# Reading an antibody interface with acylphosphatase, swap by swap

Our target is an acylphosphatase from Alphaproteobacteria: MSKLSRRYFVTGRVQGVGYRYWATTRAKALNLVGWVRNRRDGRVEILAYGEKSDLDSLGQDLHAGPEAAQVDAVEEGPVTPEEAELAAGATKFSQTPTL

Our starting binder is an antibody Fv: VH: EVQLVESGGGLVQPGGSLRLSCAASGFTFSSYDMNWVRQAPGKGLEWVSWITKRGTPTYYADSVKGRFTISRDNAKNSLSLQMNSLRDEDTAVYYCARASTKYPSYSLEVWGQGTTVTVSS VL: DIQMTQSPSSVSASVGDRVTITCRASQGIGSLLAWYQQKPGKAPKFLIYAADNLESGVPSRFSGSGSGTDFTLTISSLQPEDFATYYCLQVKRRPYTFGGGTKVEIK

Predicted starting complex, target first:
């Protein structure tokens, strides 16, 4: 019923294969706001805000990715209260710079 | 040619078990999520289960949770559905289906011809 | 779960007629809807993805439209080979759910 924030980390061959664009498109279709970015360690990181059921669907979908991706794992990470508040204030889902 | 061929259907008594198989050819099986869909005689389509290209996670319709197990063997290009504690309402044609990766949506783009499971009461 | 209500359940039409089939989702699904055609004794055939994109090889007389909760499949000029049952499928959220089907009968 209530909205929440959730962080996902995606491990595998997930950079340079169109994964962030794919994830953005899917998150928008799920009515989620937040962002996706590459990590320098090779993972893709997502912070999303929306209905629990839509976040659950995103987590399931992240295991697939675009055709060129090879996803080894999708793991949920911690979200600080400050990060949760910022995500709740977002108005769109976007790609952000690599960290 | 992309092909999916189901097998393992048959006649079984209520409470019995059956294992369905789906042989895949003509594409890189390990690159695609797979699904089972069923259709009872004279009825519409019902989605049954999904498995990722890697083999985990899985997801099931409530009507089959705890009784059916989807699995895959990517080395053998095969998808399986283990069906236990079968009921009359499980009588259906069972299709395996390959998920699309087309943006922005998943779809069940390639289907087998189906295999028939009959559970007599 | 997202329920799909498909209407009509059946329609009889003549060759050349325009046929419209509708699906309504119980909650918003964006454009995450597919359409399938099924002939008796055969597996479903994939027609349309993402509400309005024709799959390769599907005749141009088929078209889809809609977003949110209300979707339509239109056959602009019905042909004899279009006798079949048509299903919508939502793919926003598992469990994926089909509409109840629309049987299109020629004549």
């Amino acid at each position: 019923m209530s909205k929440l924030s959730r962080r996902y980390f995606v491990t595998g061959r997930v950079q340079g294969v169109g994964y962030r664009y794919w994830a953005t498109t899917r998150a928008k279709a799920l009515n989620l706001v937040g962002w996706v970015r590459n990590r320098r360690d090779g993972r893709v990181e997502i912070l999303a805000y929306g209905e629990k059921s839509d976040l659950d669907s995103l987590g399931q979908d992240l295991h697939a990715g675009p055709e060129a991706a090879q996803v080894d794992a999708v793991e949920e990470g911690p979200v600080t209260p400050e990060e949760a508040e910022l995500a709740a204030g977002a108005t769109k889902f976007s790609q952000t710079p690599t960290l | 040619e992309v092909q999916l061929v189901e097998s393992g259907g048959g006649l079984v008594q209520p409470g019995g078990s059956l294992r369905l198989s789906c042989a895949a050819s003509g594409f890189t099986f390990s690159s695609y999520d797979m699904n089972w869909v069923r259709q009872a005689p004279g009825k519409g389509l019902e989605w049954v289960s999904w498995i990722t290209k890697r083999g985990t996670p899985t997801y099931y319709a409530d009507s089959v949770k705890g009784r059916f197990t989807i699995s895959r063997d990517n080395a053998k290009n095969s998808l399986s559905l283990q069906m236990n504690s079968l009921r009359d309402e499980d009588t259906a044609v069972y299709y395996c289906a390959r998920a699309s990766t087309k943006y922005p949506s998943y779809s069940l783009e390639v289907w087998g011809q189906g295999t028939t499971v009959t559970v007599s009461s | 779960d997202i329920q799909m209500t498909q209407s009509p359940s059946s329609v009889s039409a003549s060759v050349g007629d325009r046929v419209t089939i509708t699906c309504r989702a119980s909650q918003g699904i964006g454009s995450l809807l597919a359409w399938y055609q099924q002939k008796p004794g055969k597996a479903p055939k994939f027609l349309i993805y993402a509400a309005d994109n024709l799959e390769s090889g599907v005749p141009s007389r088929f078209s889809g439209s809609g977003s949110g909760t209300d979707f339509t499949l239109t056959i602009s000029s019905l042909q004899p080979e279009d006798f079949a049952t048509y299903y919508c499928l939502q793919v926003k959220r598992r469990p994926y759910t089909f509409g109840g089907g629309t049987k299109v009968e020629i004549k």

The site is largely helical. One target helix presents Y21, W22, T25, R26, A29 and L30, and another runs from S53 to A64. A loop carrying E67 then leads into a strand with Q70, V71 and D72.

Antibody residues carry the label VH or VL, and unlabelled residues belong to the target. Numbering is sequential along each chain. We compare each design with the template, meaning the best design so far. Every structure here, and every gain, loss or tie, comes from computation rather than measurement.

## 1. VH R54K and VH Y59F

We begin with VH R54K and VH Y59F together, and predicted binding is stronger. At VH 54, arginine hydrogen-bonds to the backbone of D72, whereas lysine forms a salt bridge with its acidic side chain. At VH 59, either ring rests against Q60. The salt bridge is a plausible cause, though this design cannot separate the swaps. Both enter the template.

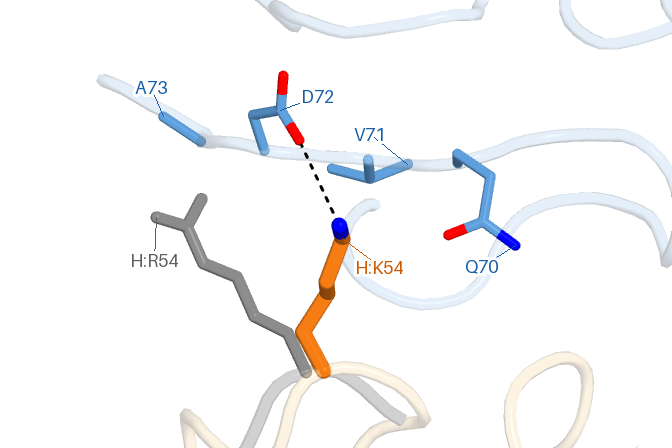
VH R54K near target Q70, V71, D72 and A73, with the old side chain gray, the new one orange and the target residues blue. These views use one predicted model apiece and draw its polar contacts as dashes; some don't hold up in repeat predictions, and the text doesn't count them.

## 2. VL L32I

With VL L32I, the predicted effect is neutral. Leucine in this CDR-L1 position lies against A29, and so does isoleucine. That small nonpolar patch seems to accept either shape. The template keeps leucine.

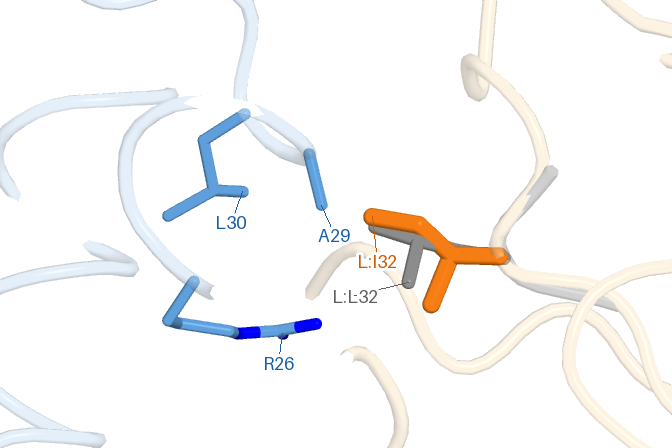
VL L32I beside target R26, A29 and L30.

## 3. VH Y106L

VH Y106L has a positive predicted effect. The tyrosine, in CDR-H3, has no stable contact with the target, while leucine settles against R26 and D61, spanning the helices. The smaller side chain apparently fits where the ring does not. Although VH K53 loses a hydrogen bond to the P66 backbone, we carry leucine forward.

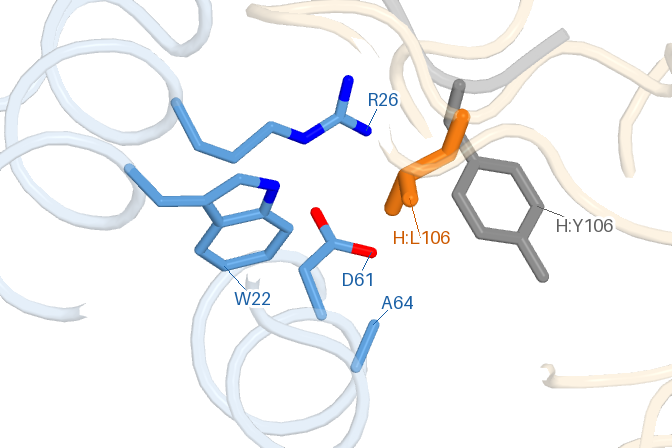
VH Y106L among target W22, R26, D61 and A64.

## 4. VL R94Y

Next comes VL R94Y, and predicted binding is much weaker. This CDR-L3 arginine lies against Q60, hydrogen-bonds to it and pairs with the charge of D61. Tyrosine keeps only the packing, and VH W50 also loses touch with Q60. New contacts from VH K53 and VL L32 do not compensate, which suggests that arginine's polar interactions matter here. Arginine stays.

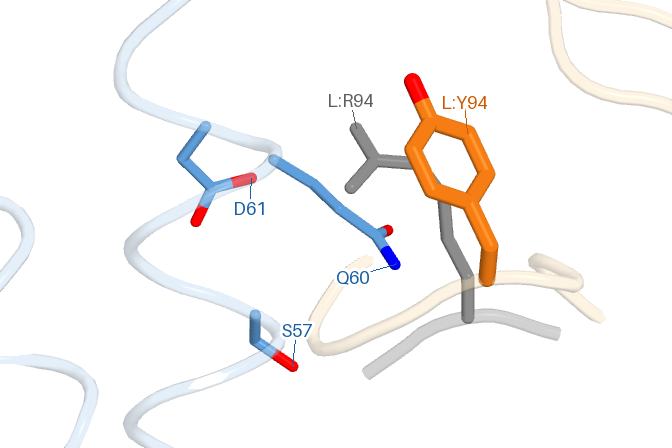
VL R94Y facing target S57, Q60 and D61.

## 5. VH K54R

VH K54R restores the starting residue, and the predicted effect is negative. Arginine regains its hydrogen bond to the D72 backbone, but gives up lysine's salt bridge with D72 and its contact with V71. This isolates one of the swaps from design 1 and shows that lysine is favored in its own right, so we keep it.

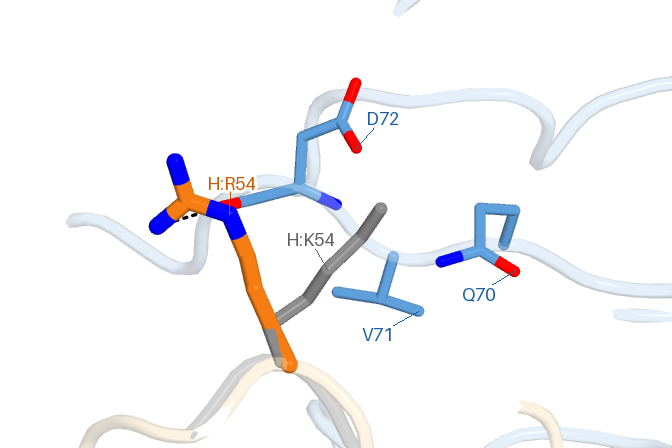
VH K54R alongside target Q70, V71 and D72.

## 6. VL K92R and VL R93I

Combining VL K92R with VL R93I has a large negative predicted effect. At VL 92, arginine preserves lysine's contacts, including the D54 salt bridge, and adds a hydrogen bond to the L30 backbone. At VL 93, an arginine that hydrogen-bonds to S53 becomes an isoleucine that only grazes S53, D54 and S57. Suspicion falls on placing a nonpolar group by this polar patch, but neither swap is tested alone. Neither is kept.

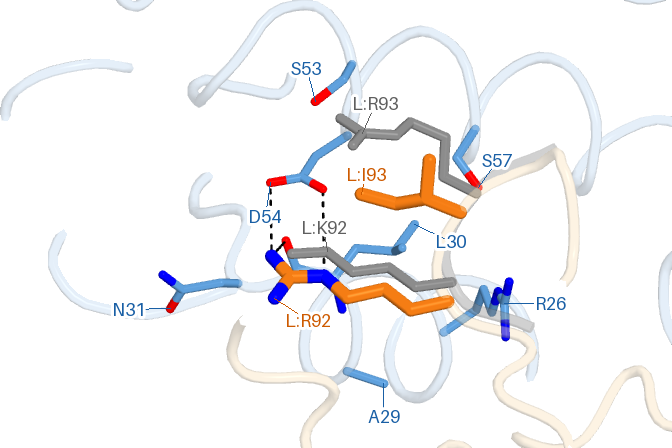
VL K92R and VL R93I with target R26, L30, S53, D54, S57 and their neighbors.

## 7. VL L32G

Predicted binding becomes far weaker with VL L32G. Leucine covers R26 and A29, and glycine has no side chain to do so. VH P104 also loses its backbone hydrogen bond to R26, VL R93 its bond to S53, and VL R94 its packing against Q60, although the VL K92 backbone gains a bond to R26. Bulk here may therefore steady the surrounding interface. We retain leucine.

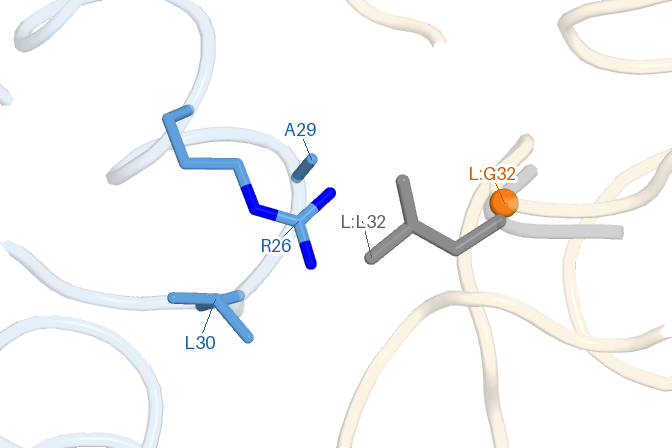
VL L32G opposite target R26, A29 and L30.

## 8. VH Y32L and VL L32Y

Now we pair VH Y32L with VL L32Y, and the predicted effect is strongly negative. On VH, tyrosine touches E67 and hydrogen-bonds to it, while leucine makes no lasting contact. On VL, the new tyrosine still covers R26 and A29 and adds a bond to the T25 backbone.

Elsewhere, VH K53 and VL K92 gain hydrogen bonds, but VH P104, VH L106 and VL R94 lose contacts. The cost could come from releasing E67, from accommodating a larger ring on VL, or from both. The template is unchanged.

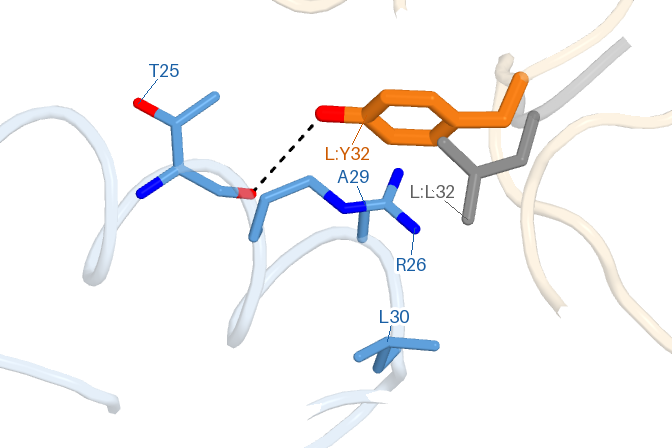
VL L32Y near target T25, R26, A29 and L30.

## 9. VH L106I

VH L106I gives weaker predicted binding. Both isomers sit against R26 and D61, so the contacts do not explain the difference. Isoleucine branches closer to the backbone, which may suit this space less well. Leucine remains.

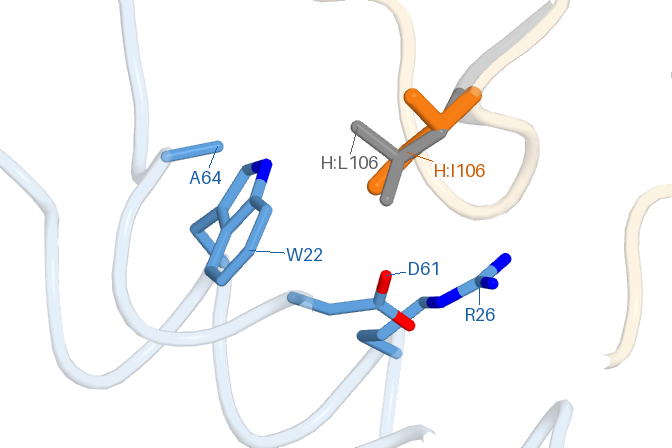
VH L106I surrounded by target W22, R26, D61 and A64.

## 10. VH Y32D

For VH Y32D, the predicted effect is negative. Tyrosine reaches from CDR-H1 to lie against E67 and donate a hydrogen bond. Aspartate is shorter, shares the charge of E67 and finds no stable partner. With no second swap involved, we have more direct evidence for tyrosine than in design 8, and it stays.

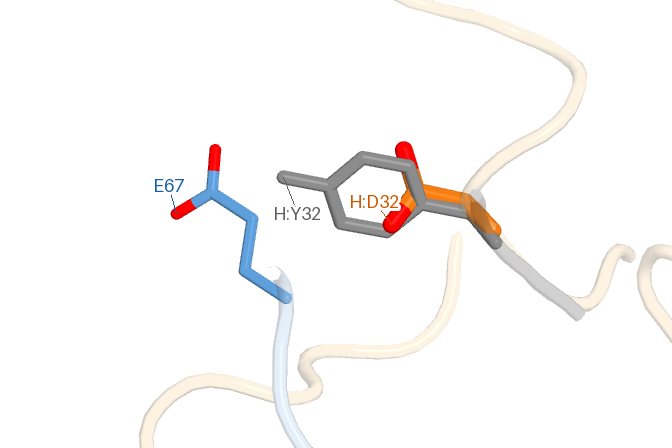
VH Y32D next to target E67.

## 11. VH Y103E

The swap VH Y103E makes predicted binding stronger. Tyrosine in this CDR-H3 position lies against Y21, W22 and T25, and glutamate touches the same residues without a new hydrogen bond or salt bridge. The contacts leave the gain unexplained, though a slimmer side chain may sit more easily beside the target's rings. Glutamate joins the template.

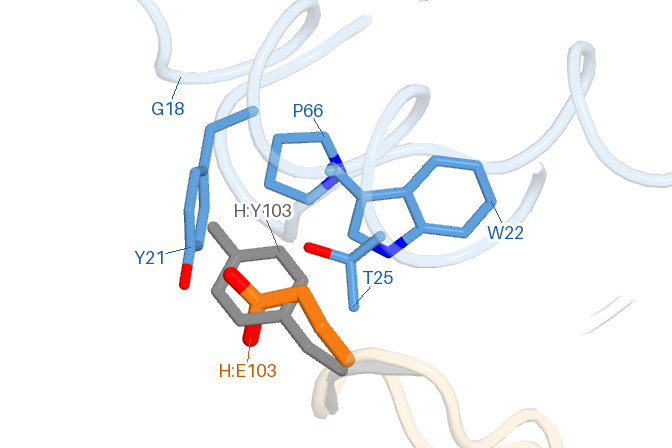
VH Y103E with target G18, Y21, W22, T25 and P66.

## 12. VH F59E

With VH F59E, predicted binding is weaker. Phenylalanine rests on Q60, which glutamate hardly reaches, and a contact gained between VH K54 and V71 does not offset the change. Lost packing or an unpaired charge could be responsible. We keep phenylalanine.

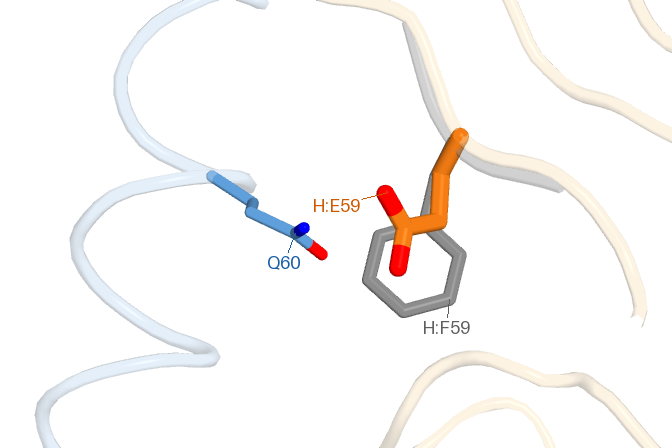
VH F59E beside target Q60.

## 13. VL V91D

The predicted effect of VL V91D is positive. Valine hydrogen-bonds to R26 through its backbone. Aspartate preserves that bond and adds a salt bridge, giving the target's arginine a partner of opposite charge, which is the likely source of the gain. Meanwhile, VH D33 comes against A64 and VH E103 loses contact with W22. Aspartate goes into the template.

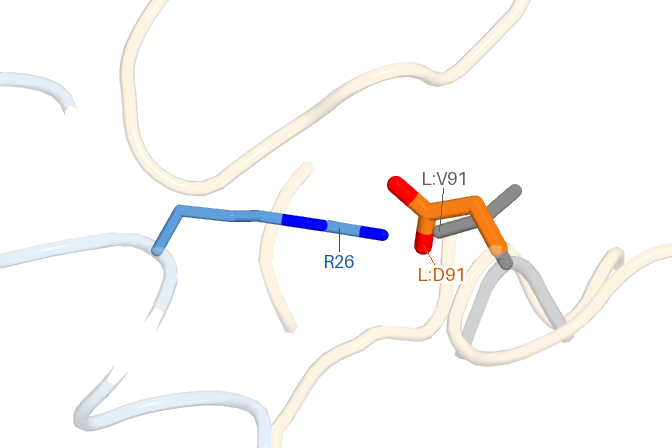
VL V91D facing target R26.

## 14. VH W50Q and VH F59T

Together, VH W50Q and VH F59T leave predicted binding about the same. Glutamine gives up tryptophan's contact with Q60, while VH 59 only brushes Q60 in this template, as either phenylalanine or threonine. VL R93 also loses its packing against S53, and VL R94 its hydrogen bond to Q60.

Aromatic packing at Q60 thus looks dispensable, hinting that charge is the greater problem in design 12. The template keeps both rings.

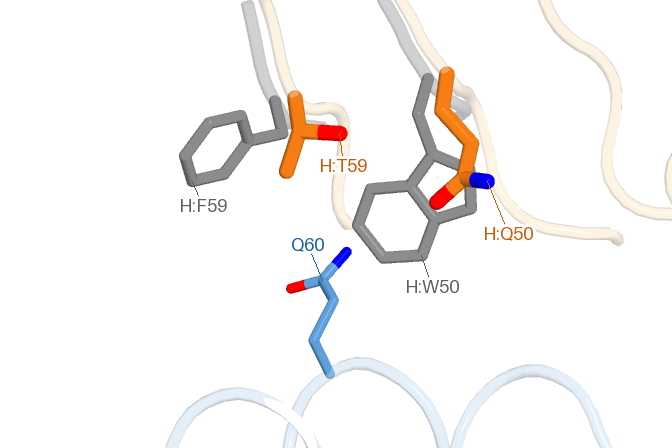
VH W50Q and VH F59T around target Q60.

## 15. VH P57V

VH P57V has essentially no predicted effect. Proline and valine both offer a compact nonpolar surface to H63, so CDR-H2 does not appear to need proline's rigid ring here. We stay with proline.

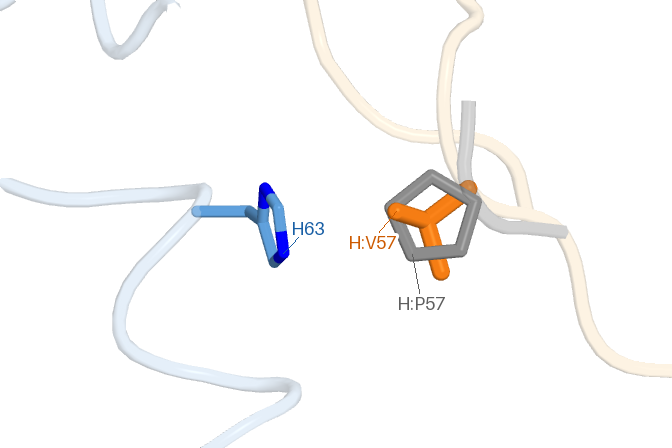
VH P57V next to target H63.

## 16. VH S31M and VL D91G

When VH S31M accompanies VL D91G, predicted binding is much weaker. Methionine still touches E67 but lacks serine's hydrogen bond to its backbone. Glycine keeps the backbone bond to R26 but cannot form the salt bridge. VH S30, VH Y32 and VH D33 also lose contacts, while VH T101, VH P104 and VL K92 gain some. Each swap removes a polar interaction, so we cannot blame just one. Neither is carried forward.

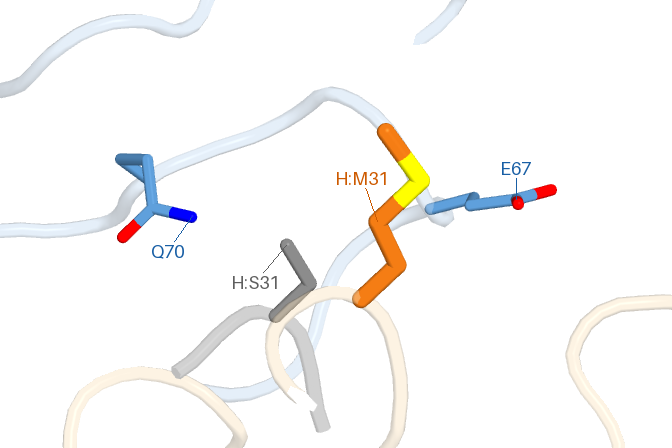
VH S31M near target E67 and Q70.

## 17. VH E103I

With VH E103I, predicted binding is roughly unchanged. Isoleucine keeps glutamate's contacts with Y21 and T25 and adds W22, while VL D91 loses its salt bridge to R26. Those changes may cancel. The tie suggests that the advantage over tyrosine at VH 103 has more to do with size than with charge. Glutamate stays.

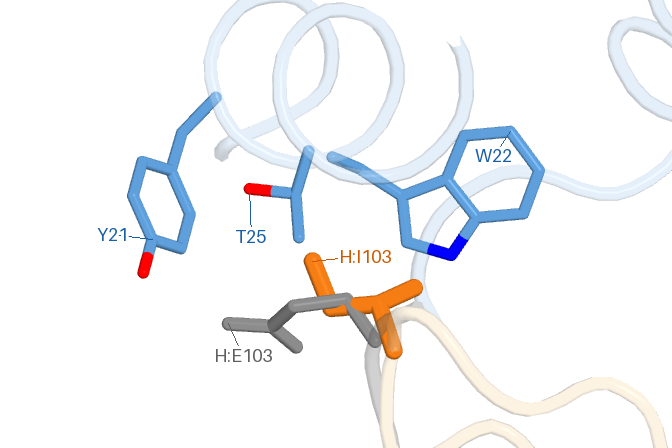
VH E103I against target Y21, W22 and T25.

## What this target wants from a binder

The best of the series is design 13, which carries VH R54K, VH Y59F, VH Y103E, VH Y106L and VL V91D. Its predicted binding is far stronger than that of the start, and its interface is modelled with confidence.

Here is its sequence: VH: EVQLVESGGGLVQPGGSLRLSCAASGFTFSSYDMNWVRQAPGKGLEWVSWITKKGTPTFYADSVKGRFTISRDNAKNSLSLQMNSLRDEDTAVYYCARASTKEPSLSLEVWGQGTTVTVSS VL: DIQMTQSPSSVSASVGDRVTITCRASQGIGSLLAWYQQKPGKAPKFLIYAADNLESGVPSRFSGSGSGTDFTLTISSLQPEDFATYYCLQDKRRPYTFGGGTKVEIK

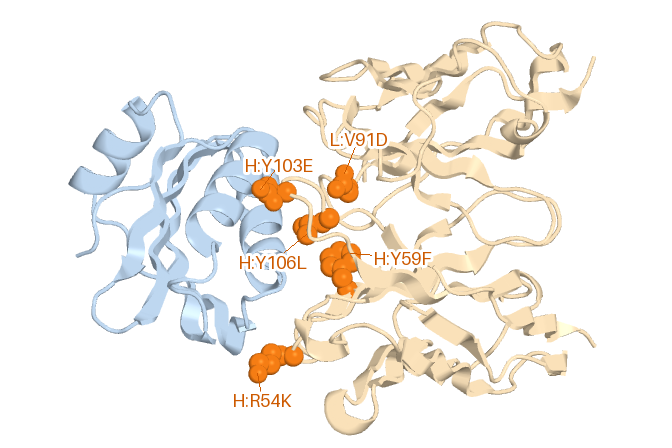
The whole final complex, with the target pale blue, the binder pale orange and the side chains that differ from the start as orange spheres.

The predictions favor matching the target's charges: lysine at VH 54 for D72, arginine at VL 94 for D61, and aspartate at VL 91 for R26. They also favor keeping VL K92 by D54 and VL R93 by S53, although we have seen those changed only as a pair. At E67, they prefer the reach and hydrogen bond of VH Y32.

Around R26, the predictions favor medium-sized nonpolar side chains. VH 106 prefers leucine to both isoleucine and tyrosine, while VL 32 accepts leucine or isoleucine. Beside Y21 and T25, VH 103 does better with glutamate than with tyrosine, and isoleucine serves about as well as glutamate. There is also some freedom at VH 57, and at VH 50 and VH 59 when they change together.

What the predictions advise against is removing the side chain at VL 32, trading the charge at VL 94 for a ring, or placing an acid at VH 32 or VH 59.